# A nanobody against the UPF0102 protein CLV39_0267

A glutamate stood out from a helix of the bacterial UPF0102 protein CLV39_0267, offering a negative charge beside a hydrophobic patch. This protein was the target, and the binder was a 124-residue nanobody. All structures and effects on binding were computed estimates, untested by experiment.

Target sequence: MNKRHIGKEKENIAKEYLKNKGYQILATNFYSKFGEIDIIAKDKNTLVFIEVRSKSYEAFGLPEETIDKPKIQKIIKTAQLFIEKENIDYDEIRFDVISILNDKINHIESAFEV

Starting nanobody: EVQLVESGGGLVRAGGSLRLSCAASLRTDNLLIQRLGWFRQDPGKEREFVAAIRFVTGPTSYPDSVKGRFTISKDNARNAVYLQMNNLKPEDTAVYYCAVERFRTRGSRRLFYWGQGTQVTVSS

Here is the predicted structure of the unmutated complex.
């Protein structure tokens, strides 16, 4: 609903940011029976699964931000489904968060340890 | 860390059945496990792949030597994996190891975890 529309706008901003950094976008809004992933991209030989979210002024750039455990589990299950369905060549995987305030981006690589 | 404890091994006559169990003592999550599996090894030989199951989606795989006789399954609620072994043959005699394969990530120290092994002996 409102979260979906806001996420789509921020997702487009994140997608263009990633393209400018040289990432190859493989999918957006990848849905599965387990959950969804906002952006799937390749950074050289690393397959990257990206969660995009909006931040308030108070929270933007703060390192203590966490993704709750149920959300992490859904992202990981959906990522494994993508890998098993798609014949993608990669050396390793990574889970990133892109936080956005207006047009300003905070890109956190390896945002949760796995 | 991941700790794996196998059980269910023993002595059985050819044609018999055994069910191996592997209890996994995992941290609070198993989020990056790619596959669970079983391997076996005779003394002085290389470890042989026996069965695997993909952690999330569930497809299984087996070498021809055990296909149709062995079945791997998992129980996520118990953090356990099982190997049902039917129509056992003397050549199935080995130490059986439970294994966990993780995804490779930046800074990964270990991709594979192994149990202590459980002896299976199939007599004629």
């Amino acid at each position: 609903m409102n979260k979906r529309h806001i996420g789509k706008e921020k997702e487009n901003i994140a997608k263009e940011y990633l393209k400018n950094k040289g990432y190859q976008i493989l999918a957006t809004n990848f849905y599965s029976k387990f959950g969804e992933i906002d952006i799937i991209a390749k950074d050289k030989n690393t397959l990257v699964f990206i969660e995009v979210r909006s931040k308030s002024y108070e929270a933007f750039g703060l390192p203590e931000e966490t993704i709750d455990k149920p959300k992490i589990q859904k992202i990981i299950k959906t990522a494994q489904l993508f890998i098993e369905k798609e014949n993608i060549d990669y050396d390793e995987i990574r889970f990133d968060v892109i936080s956005i305030l207006n047009d300003k981006i905070n890109h956190i690589e390896s945002a949760f340890e796995v | 860390e991941v700790q794996l404890v196998e059980s269910g091994g023993g002595l059985v006559r050819a044609g018999g059945s055994l069910r191996l169990s592997c209890a996994a003592s995992l941290r609070t999550d198993n989020l990056l496990i790619q596959r669970l599996g079983w391997f076996r090894q005779d003394p002085g030989k290389e470890r042989e792949f026996v069965a695997a199951i993909r952690f999330v989606t569930g497809p299984t795989s087996y070498p021809d030597s055990v296909k149709g006789r062995f079945t791997i399954s998992k129980d996520n609620a118990r953090n356990a994996v099982y190997l049902q072994m039917n129509n056992l043959k003397p050549e199935d005699t080995a130490v059986y190891y439970c294994a966990v394969e993780r995804f490779r990530t930046r800074g990964s120290r270990r991709l594979f975890y192994w149990g202590q092994g459980t002896q299976v002996t199939v007599s004629s």

Numbering ran sequentially along each chain, without an antibody scheme. In the starting model, the nanobody's CDR2 loop met that glutamate, Glu84. CDR1 reached the target's Ile76 and Phe95, while CDR3 lay between the helix, the strand around Ile93 and the terminal Val114. Each mutant was built on the current lead, initially this starting design, and compared with it.

## CDR1 and CDR3 beside the helix

With Ile33His installed in CDR1, the nanobody was predicted to be an inferior binder. The isoleucine had only grazed the target's Gln80, and the histidine mutant could not be placed reliably. So faint a contact explained little, though a polar ring may have suited the loop less well.

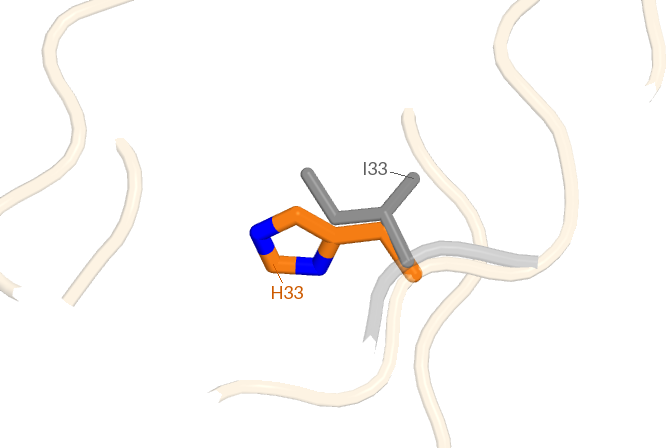
Ile33His is laid onto the earlier pose, with the old side chain gray and the new one orange; target residues, blue in these close-ups, are too distant to appear. Throughout, dashed lines are the polar contacts of just the one model drawn; the description keeps to bonds found in a majority of the models.

Thr28Ile in CDR1 with Phe103Val and Arg106Ser in CDR3, when placed in the current lead, shifted predicted binding unfavorably. Thr28 had made no lasting contact, but Phe103 had rested against the target's Gln80, Ile83 and Ile93. Arg106 had formed a salt bridge with the target's Glu109, despite the like charge of Arg94 nearby. No dependable pose emerged, perhaps because the ring or the charge was missed.

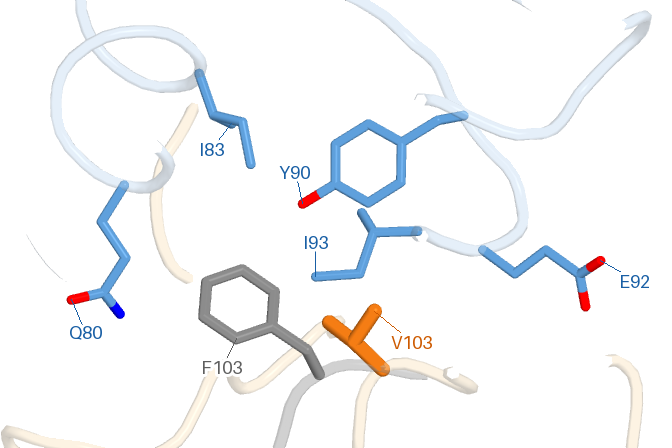
Phe103Val is shown with target residues Gln80, Ile83 and Ile93.

Predicted binding, given Asn30Gly in CDR1, stayed about level. The asparagine had no consistent partner, and glycine only brushed the target's Ile76 and Val114. This side chain apparently contributed little, and the starting design remained the lead.

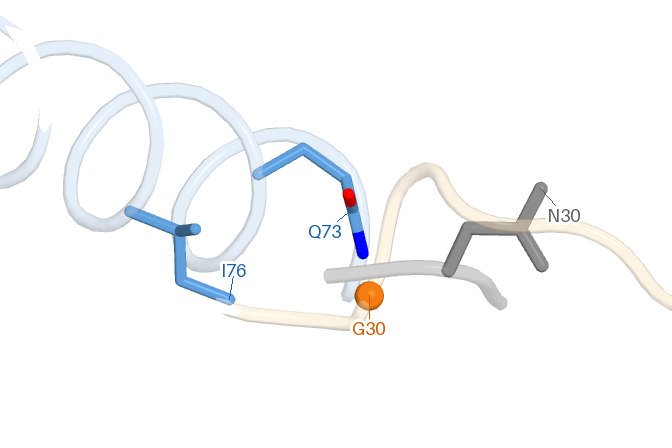
Asn30Gly is shown near target residues Gln73 and Ile76.

## CDR2 at Glu84 and CDR3 along the strand

With Thr57Ser installed in CDR2, the model predicted a superior binder, which became the current lead. Threonine had leaned on the target's Leu81 and Glu84 while hydrogen bonding to Glu84. Serine kept the bond without the packing, and the nanobody's Asp29 gained a salt bridge to the target's Lys69. The hydroxyl seemed to be the useful part, and shedding the methyl group may have let the loop settle.

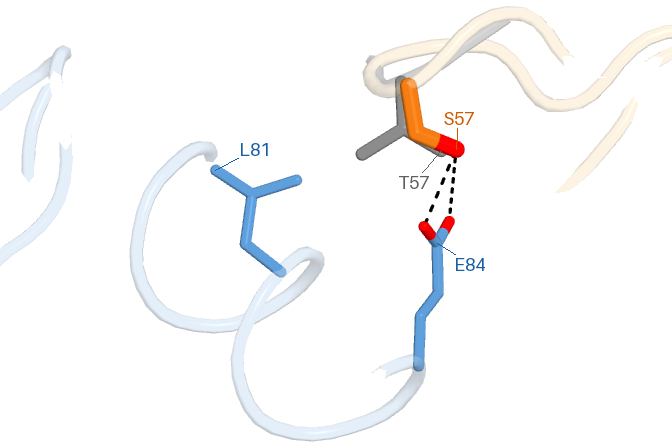
Thr57Ser is shown beside target residues Leu81 and Glu84.

Ile33Val, Thr105Ile and Arg109Gly together shifted modeled binding sharply for the worse. Val33 preserved a backbone hydrogen bond to the target's Gln80, Ile105 added the target's Ile93 to an existing contact with Val114, and position 109 had no stable partner either way. Elsewhere, the Asp29 salt bridge disappeared, as did packing between the nanobody's Val56 and the target's Lys77. The local contacts did not explain so large a drop.

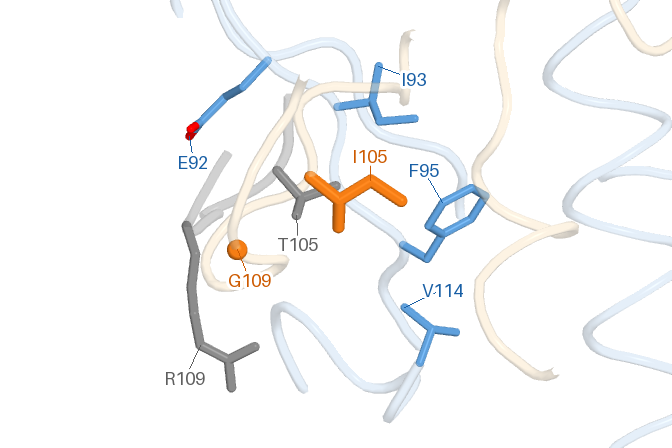
Thr105Ile and Arg109Gly are shown with target residues Glu92, Ile93, Phe95 and Val114.

Given Phe55Thr in CDR2 with Ser108Pro and Arg110Lys in CDR3, predicted binding rose, and all three were carried forward. Phe55 had skimmed the target's Gln80, whereas Thr55 bonded through its backbone to Glu84. Pro108 came lightly against the target's Asp91 and Glu92, and position 110 stayed uninvolved.

The pose also shifted. The nanobody's Gln34 now met the target's Gln80 and Ile83, while Leu32 left the target's Phe95, and the salt bridges from nanobody Asp29 and Arg54 to target Lys69 and Glu84 were lost. Removing a bulky ring may have let CDR2 approach the helix, although no mutation was isolated.

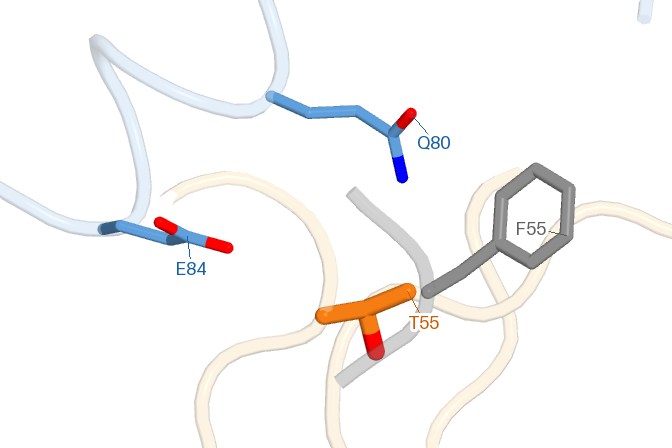
Phe55Thr is shown with target residues Gln80 and Glu84.

With Asp29Ser, Val56Leu and Thr105Ile installed, the nanobody was expected to be a far inferior binder. Ser29 found hydrogen bonds to the target's Gln73. Leu56 kept valine's packing against the target's Phe34, Gln80 and Leu81 and added Lys77, but lost the backbone bond to Glu84. Thr105 had been hydrogen bonded to the target's Val114 through both backbone and side chain; isoleucine, which has no hydroxyl, kept neither bond. The pose moved and the nanobody's Gln34 left the helix, suggesting that the new contacts could not repay those lost.

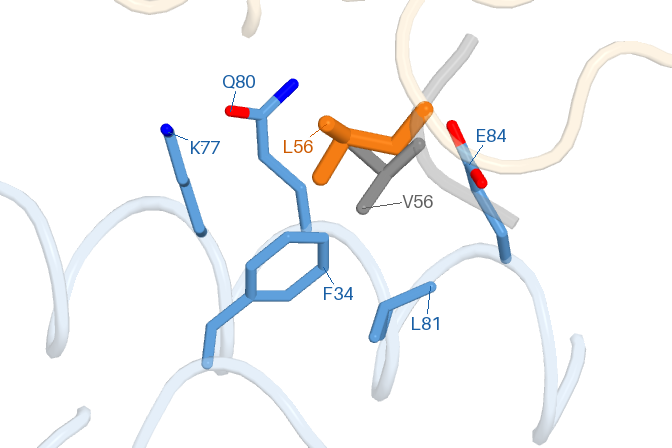
Val56Leu is shown among target residues Phe34, Lys77, Gln80, Leu81 and Glu84.

Leu32Ile, Arg104Lys and Thr105Ile, introduced into the current lead, moved predicted binding steeply downward. Leu32 had touched the target's Ile76 and Val114, and Arg104 had sat at the margin of Ile93 and Val114. The mutant had no trustworthy pose. Loss of the Thr105 hydroxyl was again a suspect, but an unproven one.

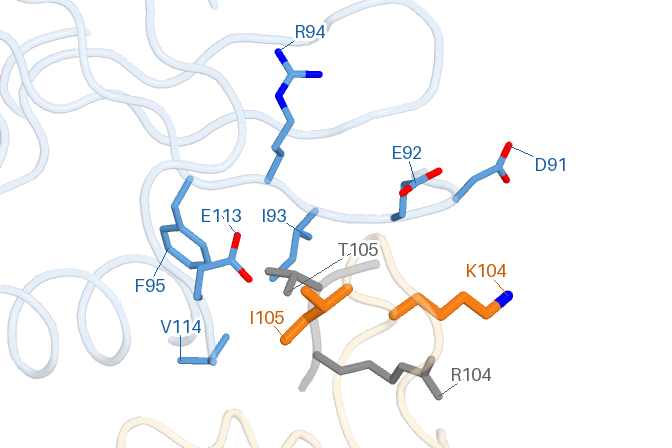
Thr105Ile and Arg104Lys are shown along target residues Asp91 to Phe95, Glu113 and Val114.

## The helix face around Gln80 and Ile83

Computed binding, given Gln34Phe, Ser57Asp and Phe103Tyr, dropped heavily, and the model found no convincing placement. Phenylalanine could not reproduce the hydrogen bonds from the nanobody's Gln34 to the target's Gln80. Aspartate put a negative charge where Ser57 had bonded to the target's Glu84. Tyrosine added a hydroxyl to a ring that had nestled among the target's Ile76, Gln80, Ile83, Ile93, Phe95 and Val114. Any of these could have been responsible.

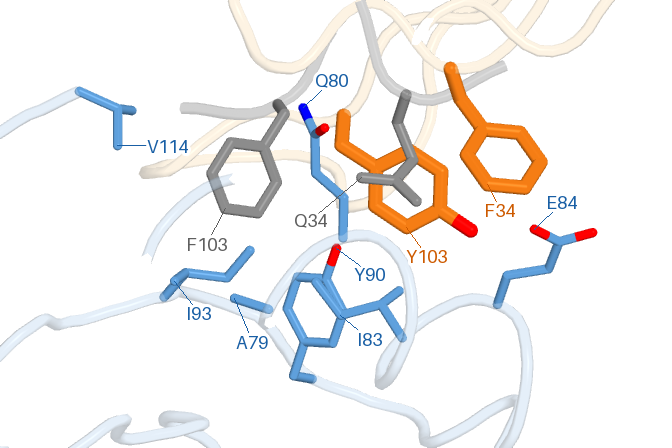
Phe103Tyr and Gln34Phe are shown with target residues including Gln80, Ile83 and Ile93.

With Gln34His, Thr55Ser and Gly107Pro installed, the prediction was for a much poorer binder. His34 lost hold of the helix, and Ser55 traded the backbone bond to the target's Glu84 for a glancing contact with Gln80. Pro107 drifted from the target's Asp91 and Glu92 toward Ser110. In the shifted pose, the nanobody's Asp29 reached the target's Gln73, but Val56 lost its bond to Glu84, and Phe103 parted from Ile76 and Phe95.

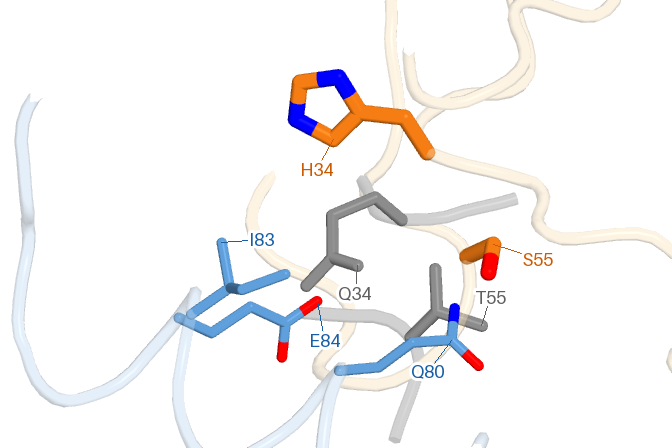
Gln34His and Thr55Ser are shown with target residues Gln80, Ile83 and Glu84.

Gln34Leu alone, placed in CDR1 of the current lead, shifted predicted binding very unfavorably. Glutamine had hydrogen bonded to both the backbone and side chain of the target's Gln80 while lying against Gln80 and Ile83. Leucine merely rested on the target's Glu84. This single mutation suggested that the amide mattered, consistent with the earlier phenylalanine and histidine mutants.

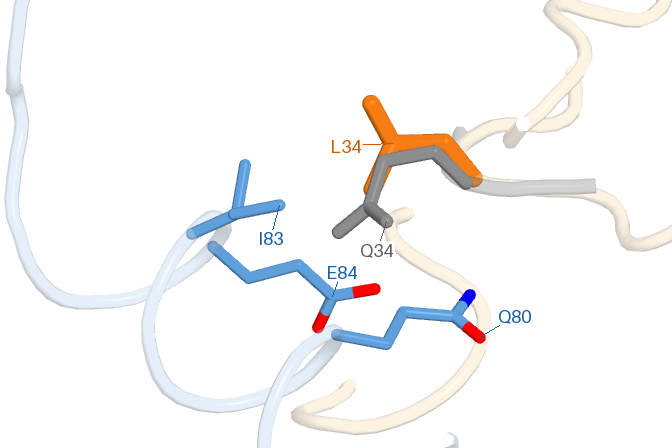
Gln34Leu is shown beside target residues Gln80, Ile83 and Glu84.

Given Ile33Lys, Thr105Ser and Gly107Asp, expected binding fell a long way, with no reliable pose. Lysine brought charge to a position whose backbone had bonded to the target's Gln80. Serine retained a hydroxyl but lacked the methyl of Thr105, which had fitted against the target's Ile93, Phe95, Glu113 and Val114. Asp107 may also have been repelled by the target's acidic Asp91 and Glu92.

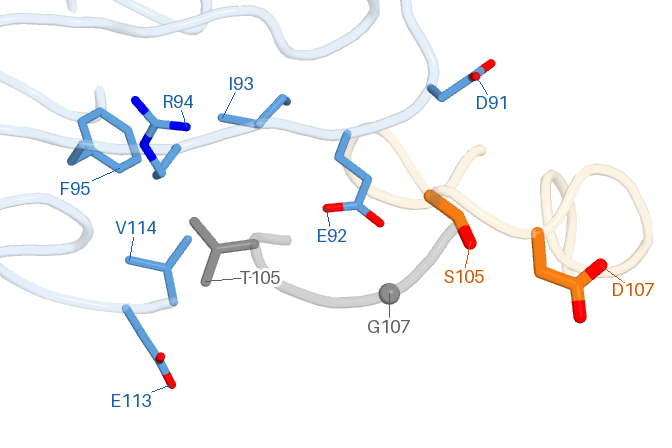
Thr105Ser and Gly107Asp are laid onto the earlier pose beside target residues Asp91 to Phe95, Glu113 and Val114.

## The helix from Ile76 to Glu84

With Asp29Ser, Leu32Ile and Arg54Lys installed, the nanobody was modeled as a better binder and became the current lead. Position 29 had no regular contact before or after. Ile32 stayed against the target's Ile76 but released Val114. In CDR2, Lys54 kept arginine's packing against the target's Glu84 and added a hydrogen bond to its backbone, a plausible source of the gain. Asp29Ser and Leu32Ile had both appeared in poorer mutants, which showed how little a combined result said about each member.

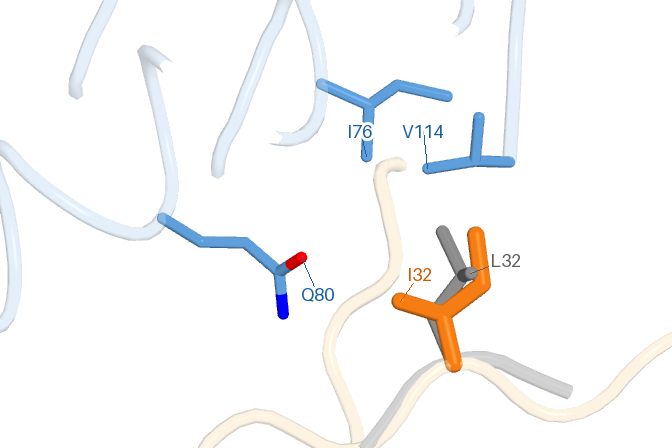
Leu32Ile is shown with target residues Ile76, Gln80 and Val114.

Lys54Met, when placed in this lead, lowered predicted binding. Methionine still lay against the target's Glu84 but made no hydrogen bond to its backbone. Because the side chains are similar in shape, the loss pointed to lysine's charged amino group.

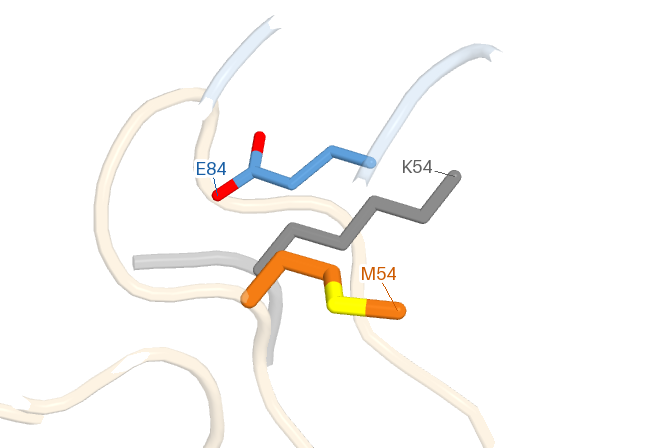
Lys54Met is shown beside the target's Glu84.

## The patch between helix and strand, and its rim

Modeled binding, given Thr55His, Ser57Thr and Phe103Trp, declined sharply. His55 and Thr57 both preserved the hydrogen bonds to the target's Glu84. Trp103, however, touched only the target's Tyr90 and Ile93, abandoning most of the patch that phenylalanine had covered. CDR1 gained bonds to the target's Gln73, but Ile32 left Ile76, and Gln34 lost its packing and backbone bond at Gln80. The larger ring may have been too bulky to sit in the same place.

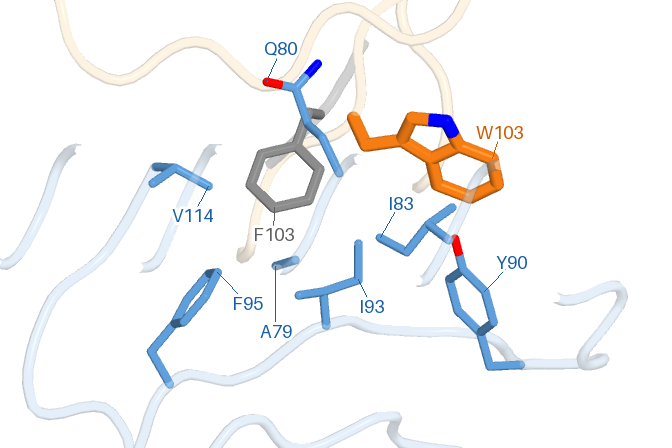
Phe103Trp is shown with target residues including Ile83, Tyr90, Ile93 and Phe95.

With Ile32Gly, Phe103Tyr and Arg104Lys installed, the forecast was a far weaker binder. Gly32 had no side chain to offer the target's Ile76. Tyr103 kept Gln80 and Ile83 on the target and bonded to Glu84, but gave up Ile76, Ile93, Phe95 and Val114. Lys104 found the target's Tyr90 and Asp91, while the nanobody's Gln34 and Thr55 each lost a hydrogen bond to the helix. The new polar contacts seemed a poor exchange for hydrophobic burial.

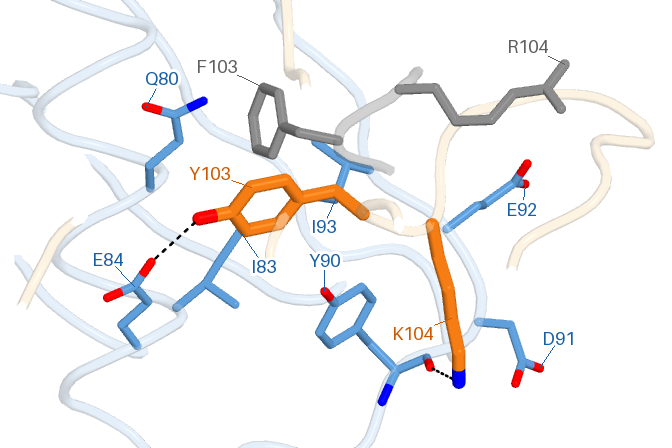
Phe103Tyr and Arg104Lys are shown with target residues including Gln80, Glu84, Tyr90 and Asp91.

Ser57Asn, Arg106Lys and Arg109Trp, added to the current lead, pushed predicted binding far down, leaving the pose uncertain. Ser57 had bonded to the target's Glu84, and Arg106 had lain against Glu113. Arg109 had rested on the target's Tyr90 and Asp91, pairing backbones with the latter. Larger side chains at 57 and 109 may have crowded these contacts.

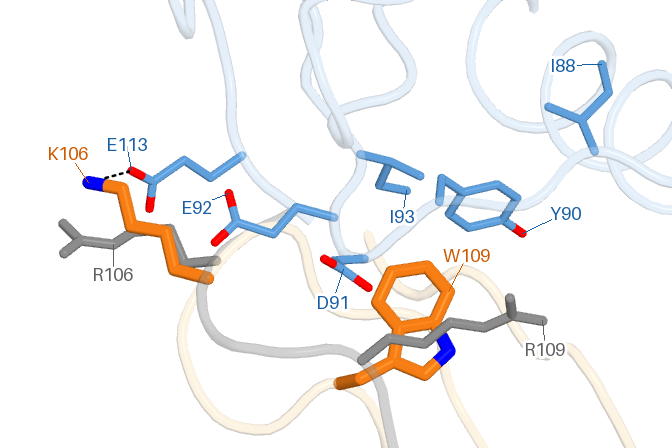
Arg109Trp and Arg106Lys are shown with target residues including Tyr90, Asp91 and Glu113.

Given Ile32Phe, Thr55Ala and Gly107Asp, computed binding dropped greatly, and no credible pose was found. Phenylalanine brought extra bulk where Ile32 had met the target's Ile76. Alanine could in principle have kept the backbone bond from position 55 to the target's Glu84, while Asp107 again introduced charge near the acidic Asp91 and Glu92. Their effects could not be separated.

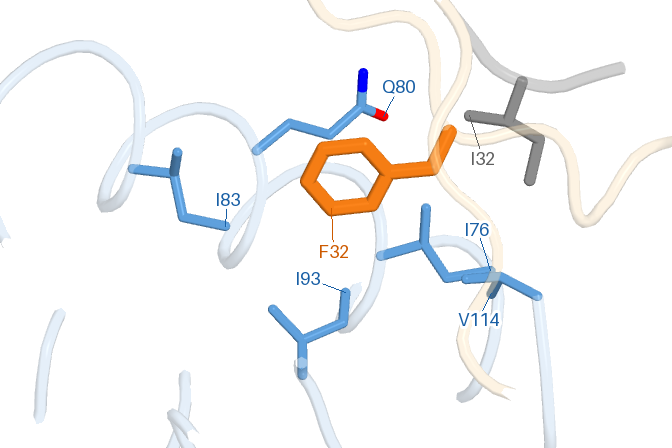
Ile32Phe is shown with target residues Ile76, Gln80, Ile83, Ile93 and Val114.

## What this target wants from a binder

The best design carried Asp29Ser, Leu32Ile, Arg54Lys, Phe55Thr, Thr57Ser, Ser108Pro and Arg110Lys. It was predicted to bind far better than the start, with a confidently modeled interface.

Final nanobody: EVQLVESGGGLVRAGGSLRLSCAASLRTSNLIIQRLGWFRQDPGKEREFVAAIKTVSGPTSYPDSVKGRFTISKDNARNAVYLQMNNLKPEDTAVYYCAVERFRTRGPRKLFYWGQGTQVTVSS

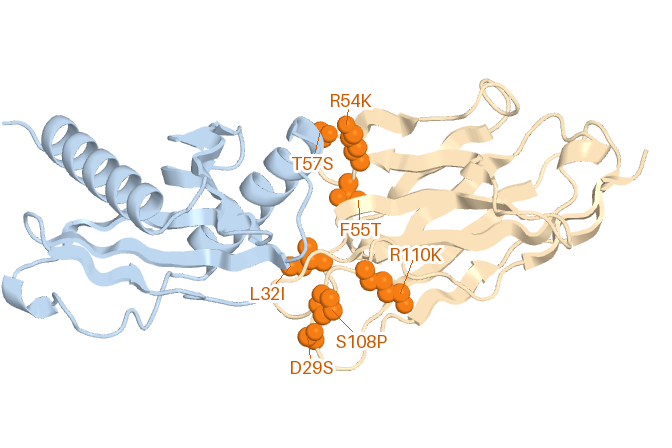
The final complex is shown with the target pale blue, the nanobody pale orange and the side chains that differ from the start as orange spheres.

The predictions favored surrounding the target's Glu84 with hydrogen bonds from CDR2, using lysine at 54, a small serine at 57 and the backbone of residues 55 to 57. They also favored the nanobody's Gln34, whose amide engaged the target's Gln80. Single mutations supported Gln34, Lys54 and Ser57 directly.

Evidence from combined mutations was less certain. It favored phenylalanine at 103 to fill the target's hydrophobic patch, and threonine at 105 to both pack and hydrogen bond at Val114. Medium aliphatic side chains suited nanobody positions 32 and 56, and Arg109 lay along the target's Tyr90 and Asp91.

The models argued against replacing the nanobody's Gln34, removing the charge at 54 or placing histidine at 33. More tentatively, they discouraged resizing the ring at 103, replacing Thr105, and putting acidic residues opposite the target's Glu84, Asp91 or Glu92.